# Side-chain preferences of a minibinder against a Palleronia Hpt domain

A phenylalanine at the end of a target helix, just after a pair of aspartates, was the most distinctive residue of the site. The target was an Hpt domain protein from Palleronia, and the binder was a helical miniprotein of 86 residues. All structures and effects on binding were computed with a model, not measured.

Target sequence: MIDDTPLIDMQRLAEMRDDFGAEILPELHALFVSEAAVLVERIGAEDGADLVPLVHTLKGSAQTMGMARLVLVCKQAETALHEGRKTDPAMIAHLVEQSADAFAGECGCQIRNSDKIGSAVMSR

Starting binder: PSMDELVDEFAKEFKEILRELFDGQFSDEVFDEAVEEFREVMRDFVEEEEEKVGEEELRKRYKEFKKEALAYYFLELMKMKQENLN

Predicted structure:
Amino acid sequence: MIDDTPLIDMQRLAEMRDDFGAEILPELHALFVSEAAVLVERIGAEDGADLVPLVHTLKGSAQTMGMARLVLVCKQAETALHEGRKTDPAMIAHLVEQSADAFAGECGCQIRNSDKIGSAVMSR
Amino acid sequence: PSMDELVDEFAKEFKEILRELFDGQFSDEVFDEAVEEFREVMRDFVEEEEEKVGEEELRKRYKEFKKEALAYYFLELMKMKQENLN
């Protein structure tokens, strides 16, 4: 079930940290957000068969980032498009945002350590 | 195992890591080119460091440099994807 699948595959994320170092994660996040913004805009603007390559590309990027729920939704969207059914671009866009936010949370992108350290010094 | 054997083993592992991360997103030629460049970089690194340090320290530095090389190529492939999108 899609609802039972986590937004982020934590085992995959741990492997990424071990293989590449944790400092890669903010850079990956920025690159994904940039790519996904273009894909989401085009998915909202296209129809029919022209959506298939866009959804396929988004699925690949989600797989690379360990965004397990987004991968499943993209797979289901590909199946629907292949069968001549419609997708829900707004739902895909929302899940992209949720997935990117969850990834940022795991890499610490939402906390600025220099700001926090400076605040603690000033408030002594 | 010798450092040459370690480099060869990691080159093979390197390709499989990239193939899994980018499954279906690039041709095998892209991965093969990255692997060959990686092999040369790691061999040069080992040759330079063998003159400077003992085996224990060499293996430690090799592991850290491997991690940096993998991260470099991961980010380069991510950037290549973004360029192809545009």

That phenylalanine, Phe20, lay between the binder's first and third helices, and the third continued along the target's Ile24, Leu28 and Leu31 toward Glu35. Each candidate was compared with the working design, the best found up to that point. Edited residues always belong to the binder, and their contact partners to the target.

## 1. Asp28→Glu and Lys67→Arg

Asp28, in the second helix, had no stable partner, while Lys67, in the third, grazed the target from Asp18 to Gly21. Predicted affinity was essentially unchanged, and neither edit was kept. Arg67 settled against Phe20 and Gly21, apparently to little effect, and Glu28 remained unengaged.

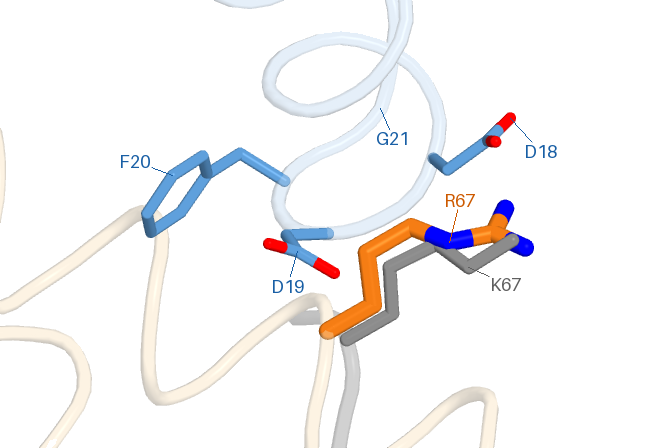
Lys67→Arg beside target Asp18 to Gly21, with the old side chain gray, the new one orange and target residues blue. These views use one predicted model apiece and draw its polar contacts as dashes; the text counts only contacts that most of the models share.

## 2. Ala71→Gln

Ala71, in the third helix, rested against Phe20 and Ile24. The candidate was predicted to bind more weakly and was dropped. Glutamine added hydrogen bonds to Glu23 and the Phe20 backbone, but the binder's Met78 lost Leu28, suggesting that extra bulk disturbed packing along the helix.

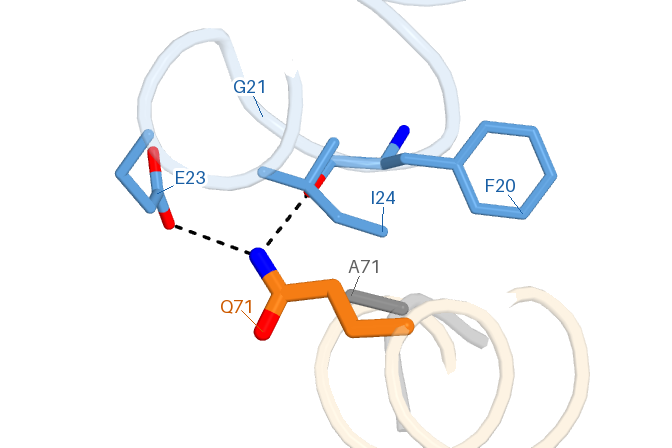
Ala71→Gln with target Phe20, Gly21, Glu23 and Ile24.

## 3. Leu21→Phe and Lys67→Arg

Leu21, in the first helix, touched Phe20 and hydrogen-bonded through its backbone to Thr64; Lys67 only brushed the Phe20 region. Predicted affinity rose, and both edits entered the working design. Phe21 retained leucine's contacts and reached Arg12, Glu15 and Met16, while Arg67 again met Phe20 and Gly21. Since that arginine had not helped earlier, the broad aromatic ring was the likelier cause.

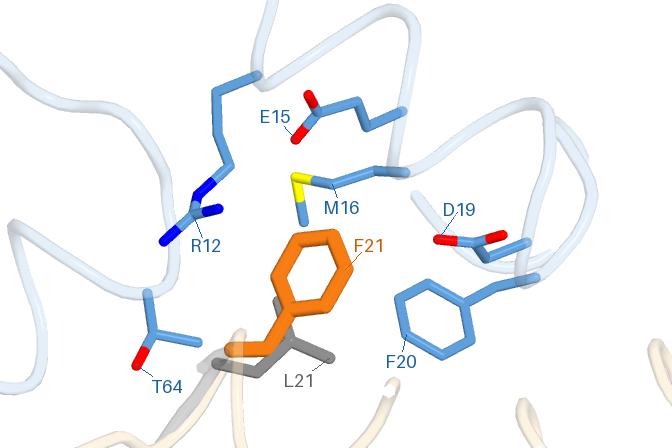
Leu21→Phe with target Arg12, Glu15, Met16, Phe20 and Thr64.

## 4. Leu70→Arg

Leu70, in the third helix, leaned on Phe20. The candidate was expected to be a much stronger binder and became the working design. Arginine still covered Phe20 but also lay against Asp19 and hydrogen-bonded to its backbone. A long, positive side chain plausibly suited this boundary between aromatic and acidic surface. The pose also changed, bringing the binder's second helix against Val121 and Arg124 in the target's C-terminal tail.

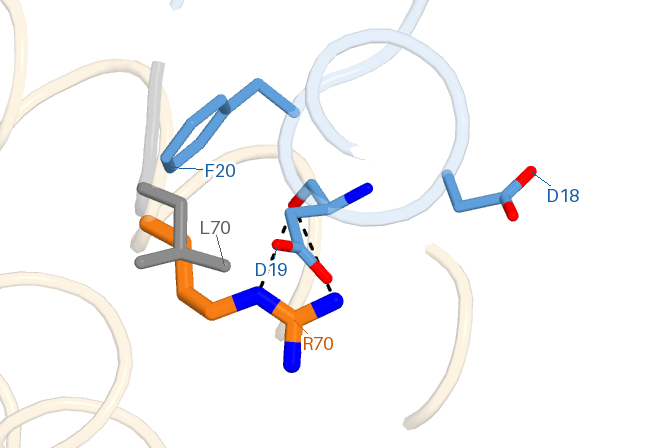
Leu70→Arg near target Asp18, Asp19 and Phe20, with the old binder laid onto the new pose.

## 5. Phe21→Leu

Phe21 spanned Arg12, Glu15, Met16 and Phe20. Restoring leucine lowered predicted affinity, so phenylalanine stayed. The smaller side chain no longer reached Glu15 or Met16, supporting the idea that the ring's wider coverage mattered.

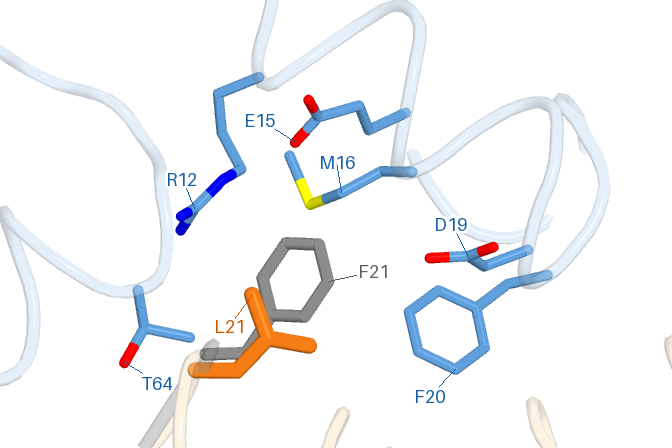
Phe21→Leu with target Arg12, Glu15, Met16 and Phe20.

## 6. Phe74→Arg

Phe74, midway along the third helix, contacted Phe20, Leu28 and Thr64. This candidate underperformed severely in silico and was discarded. The model could not place it reliably on the target, probably because the largely nonpolar pocket offered little compensation for burying a charge.

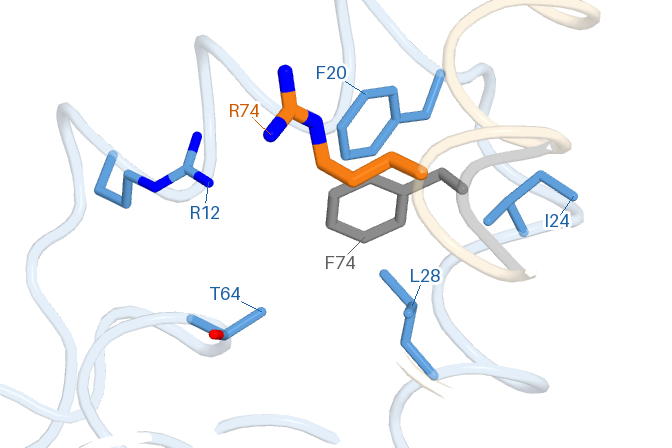
Phe74→Arg with target Phe20, Ile24, Leu28 and Thr64.

## 7. Phe21→Trp and Leu75→Ile

Phe21 covered the patch around Met16, and Leu75, in the third helix, touched Ile24, Glu27, Leu28 and Ile117. Predicted affinity fell sharply, and neither edit was retained. Tryptophan added a hydrogen bond to Asp19, while isoleucine exchanged Ile117 for Leu31. Either the larger ring or isoleucine's branching near the helical backbone could have been responsible.

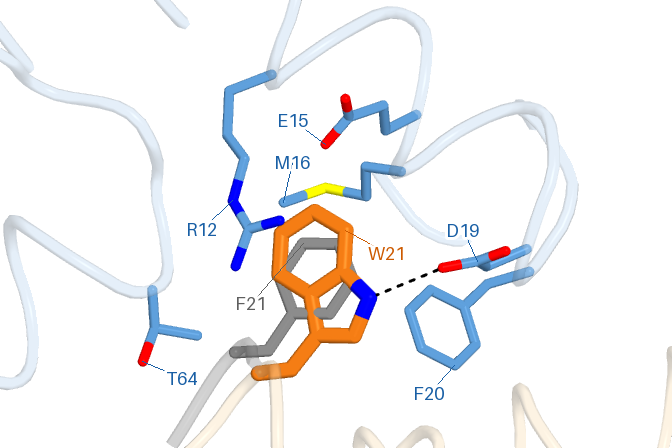
Phe21→Trp with target Arg12, Glu15, Met16, Asp19 and Phe20.

## 8. Tyr73→Pro

Tyr73, in the third helix, made only glancing contact with Val121. The candidate was predicted to bind far more weakly and was rejected. Proline found no partner, and the second helix lost Val121 and Arg124. Lacking a backbone amide hydrogen, proline probably distorted the helix that carried most of the interface.

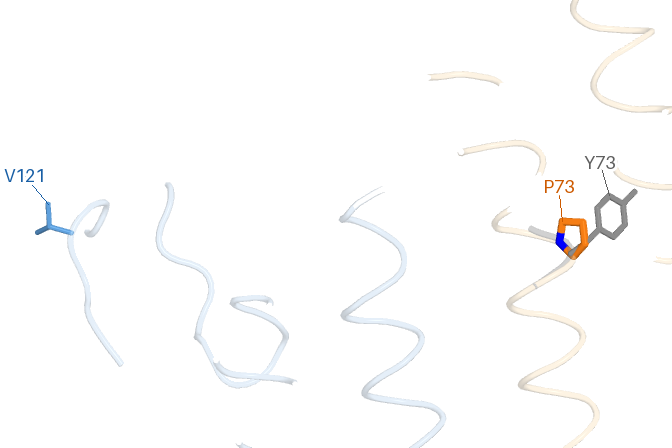
Tyr73→Pro beside target Val121.

## 9. Ala71→Tyr and Leu85→Glu

Ala71 sat against Phe20 and Ile24. Leu85, near the binder's C-terminus, contacted Glu35 and Leu39, with a backbone hydrogen bond to Arg42. A much weaker binder was expected, and the pair was dropped. Tyr71 touched Glu23 and Ile24 but not Phe20, while Glu85 left Leu39 for Thr57 and lay close to Glu35. Crowding and charge repulsion were both plausible, but could not be separated.

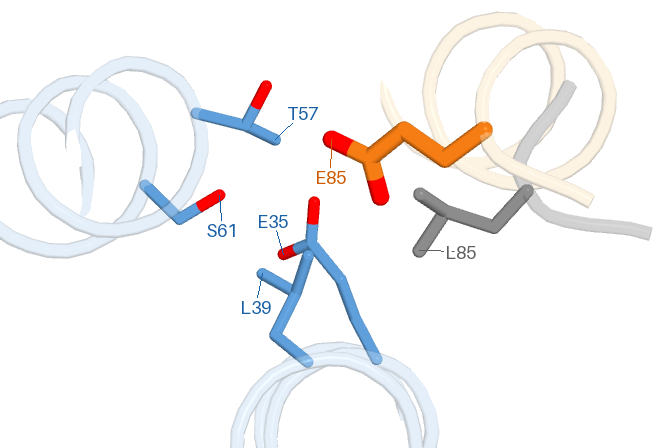
Leu85→Glu with target Glu35, Leu39, Thr57 and Ser61.

## 10. Phe21→Leu and Lys81→Pro

Phe21 lay across the Met16 patch, while Lys81, in the third helix, formed a salt bridge with Glu35 and a hydrogen bond with Ser61. Predicted affinity dropped steeply, leaving the working design unchanged. Leucine again gave up Glu15 and Met16, and proline engaged nothing. The loss exceeded that for leucine alone, implicating proline through lost polar bonds, helix distortion or both.

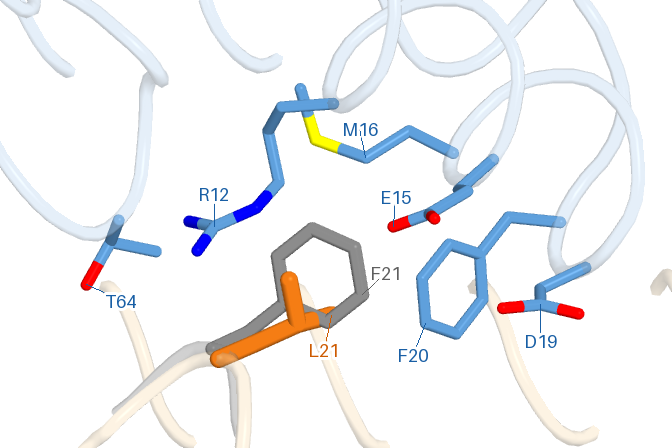
Phe21→Leu with target Arg12, Glu15, Met16 and Phe20.

## 11. Phe22→Leu

Phe22, in the loop after the first helix, rested on Thr64. The candidate performed about equally in silico and was not adopted. Leucine preserved that contact, so an aromatic ring seemed unnecessary here.

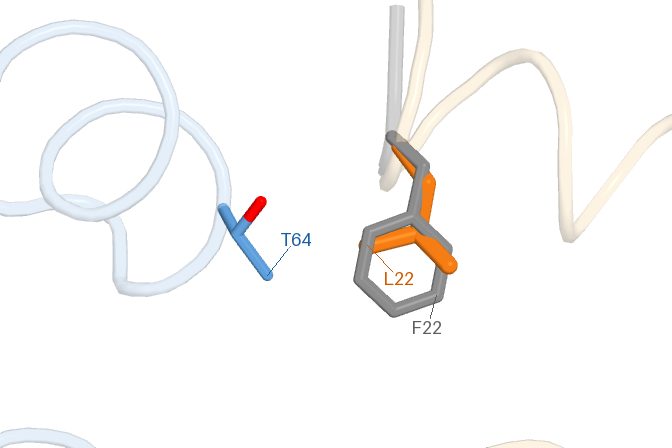
Phe22→Leu beside target Thr64.

## 12. Gln82→Met

Gln82, late in the third helix, hydrogen-bonded to Ser34. Predicted affinity held roughly steady, and glutamine was retained. Methionine lay against Ser34 and Glu35, perhaps making up in packing for the lost bond.

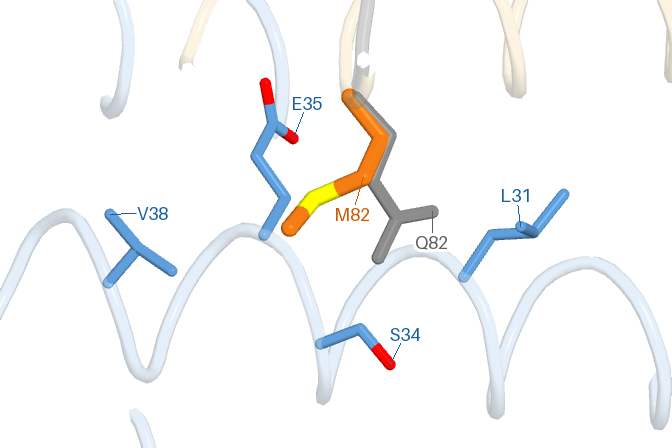
Gln82→Met with target Leu31, Ser34, Glu35 and Val38.

## 13. Ile17→Thr and Glu49→Arg

Ile17, in the first helix, touched Asp19 and Phe20, while Glu49, in the second, formed a salt bridge with Arg124. The candidate was predicted to bind much more weakly and was set aside. Thr17 reached only Phe20, Arg49 had no partner, and the binder's Arg70 no longer packed against Asp19. Reduced nonpolar cover or the charge reversal might explain the decline.

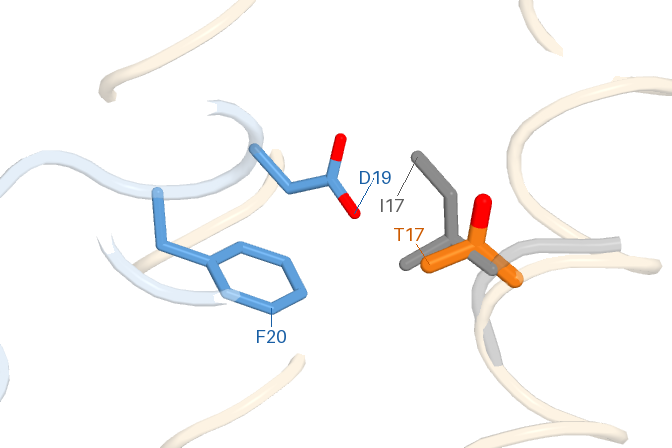
Ile17→Thr with target Asp19 and Phe20.

## 14. Phe10→Ser and Gln82→Arg

Phe10, in the first helix, had no lasting target contact, and Gln82 bonded to Ser34. The pair outperformed the working design in silico and was carried forward. Arg82 combined the hydrogen bond with packing against Ser34 and acidic Glu35, a plausible benefit, although an indirect effect of the unengaged Ser10 could not be excluded. Contacts with Val121 and Arg124 were lost, suggesting that the target's tail was dispensable.

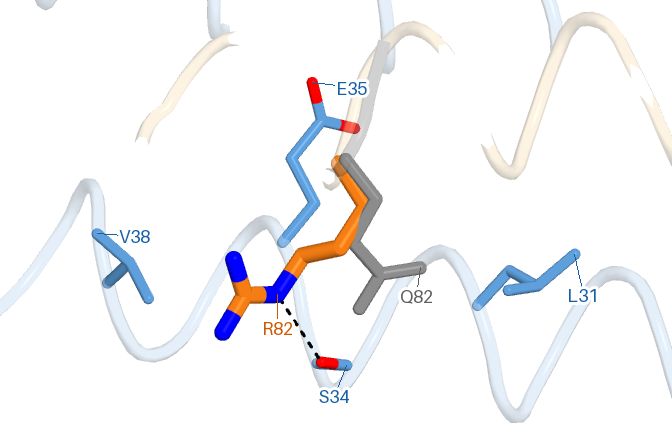
Gln82→Arg with target Leu31, Ser34, Glu35 and Val38.

## 15. Glu20→Trp and Lys81→Ser

The binder's Glu20, in the first helix, lay near the like-charged Glu15, and Lys81 linked Glu35 and Ser61. Predicted affinity fell, so neither edit was kept. Trp20 hydrogen-bonded to Glu15 and, through its backbone, to Arg12, but Ser81 scarcely reached lysine's partners. Losing the salt bridge may have outweighed any relief of repulsion.

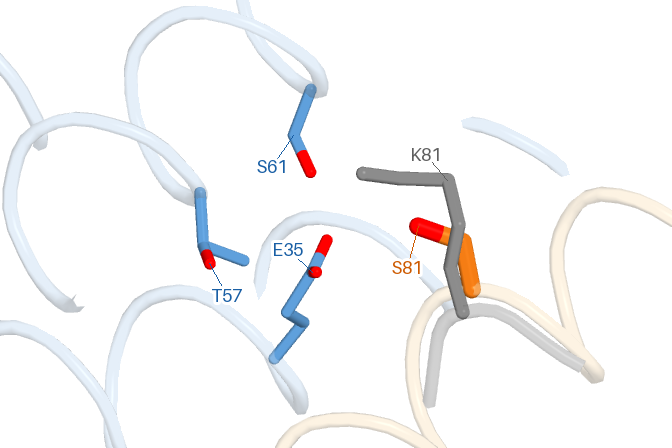
Lys81→Ser with target Glu35, Thr57 and Ser61.

## 16. Phe22→Tyr and Lys81→Leu

Phe22 contacted Thr64, and Lys81 again held Glu35 and Ser61. This candidate was expected to be a weaker binder and was not retained. Tyrosine stayed on Thr64, whereas leucine merely skimmed Glu35. Although the edits were not isolated, the pattern again pointed to lysine's polar bonds.

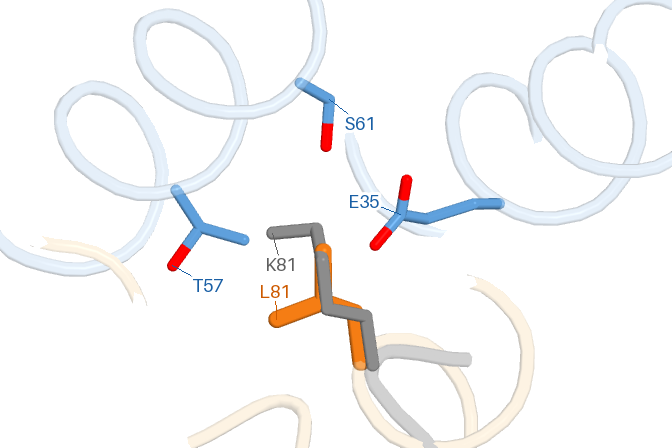
Lys81→Leu with target Glu35, Thr57 and Ser61.

## 17. Phe74→Leu

Phe74 nestled among Phe20, Ile24, Leu28 and Thr64. Predicted affinity fell heavily, and the edit was rejected. Leucine kept Phe20 and Ile24 but lost Leu28 and Thr64. Together with the arginine result, this suggested that the pocket needed both size and nonpolar character.

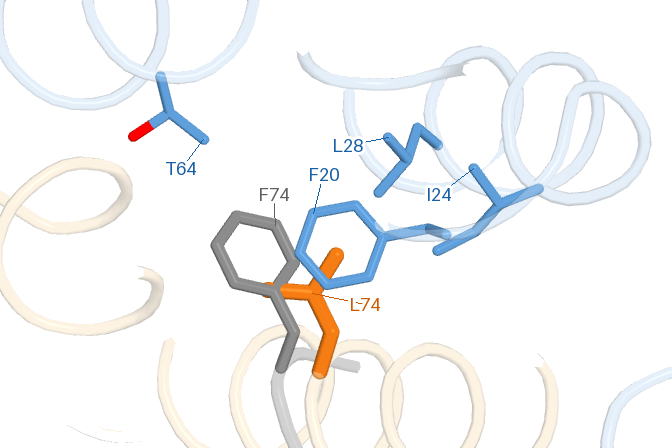
Phe74→Leu with target Phe20, Ile24, Leu28 and Thr64.

## The best design and the target's preferences

Candidate 14 was the best overall, carrying Phe10→Ser, Leu21→Phe, Lys67→Arg, Leu70→Arg and Gln82→Arg. Its interface was modelled with confidence, and it was predicted to bind far more tightly than the starting design.

Final binder: PSMDELVDESAKEFKEILREFFDGQFSDEVFDEAVEEFREVMRDFVEEEEEKVGEEELRKRYKEFKREARAYYFLELMKMKRENLN

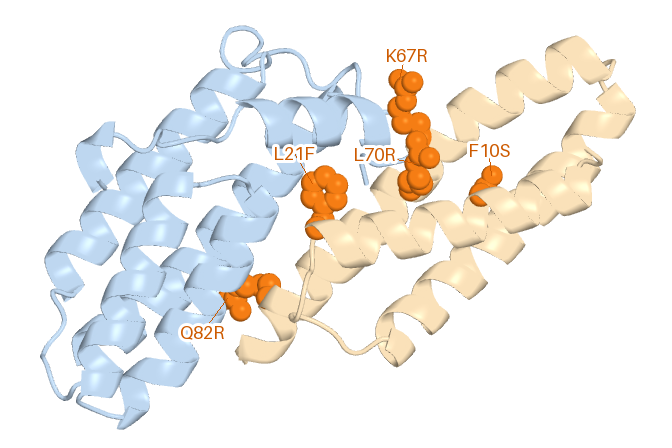
The final complex, with the target pale blue, the binder pale orange and side chains that differ from the start as orange spheres.

The predictions favored surrounding the target's Phe20 with phenylalanines at binder positions 21 and 74, a small alanine at 71, and an arginine at 70 reaching Asp19. Near the target's Glu35 they favored long, positive side chains: lysine at 81 and, less certainly, arginine at 82. Ile17, Leu75 and Leu85 supplied nonpolar contacts that seemed worth keeping, although each was changed only alongside another edit. Position 22 accepted phenylalanine or leucine.

The predictions disfavored a charged or smaller residue at 74, bulk at 71, proline in the third helix and, tentatively, an acidic side chain beside Glu35. Extra hydrogen bonds did not by themselves raise predicted affinity; the favored designs added polar contacts while preserving the packing around the target's Phe20.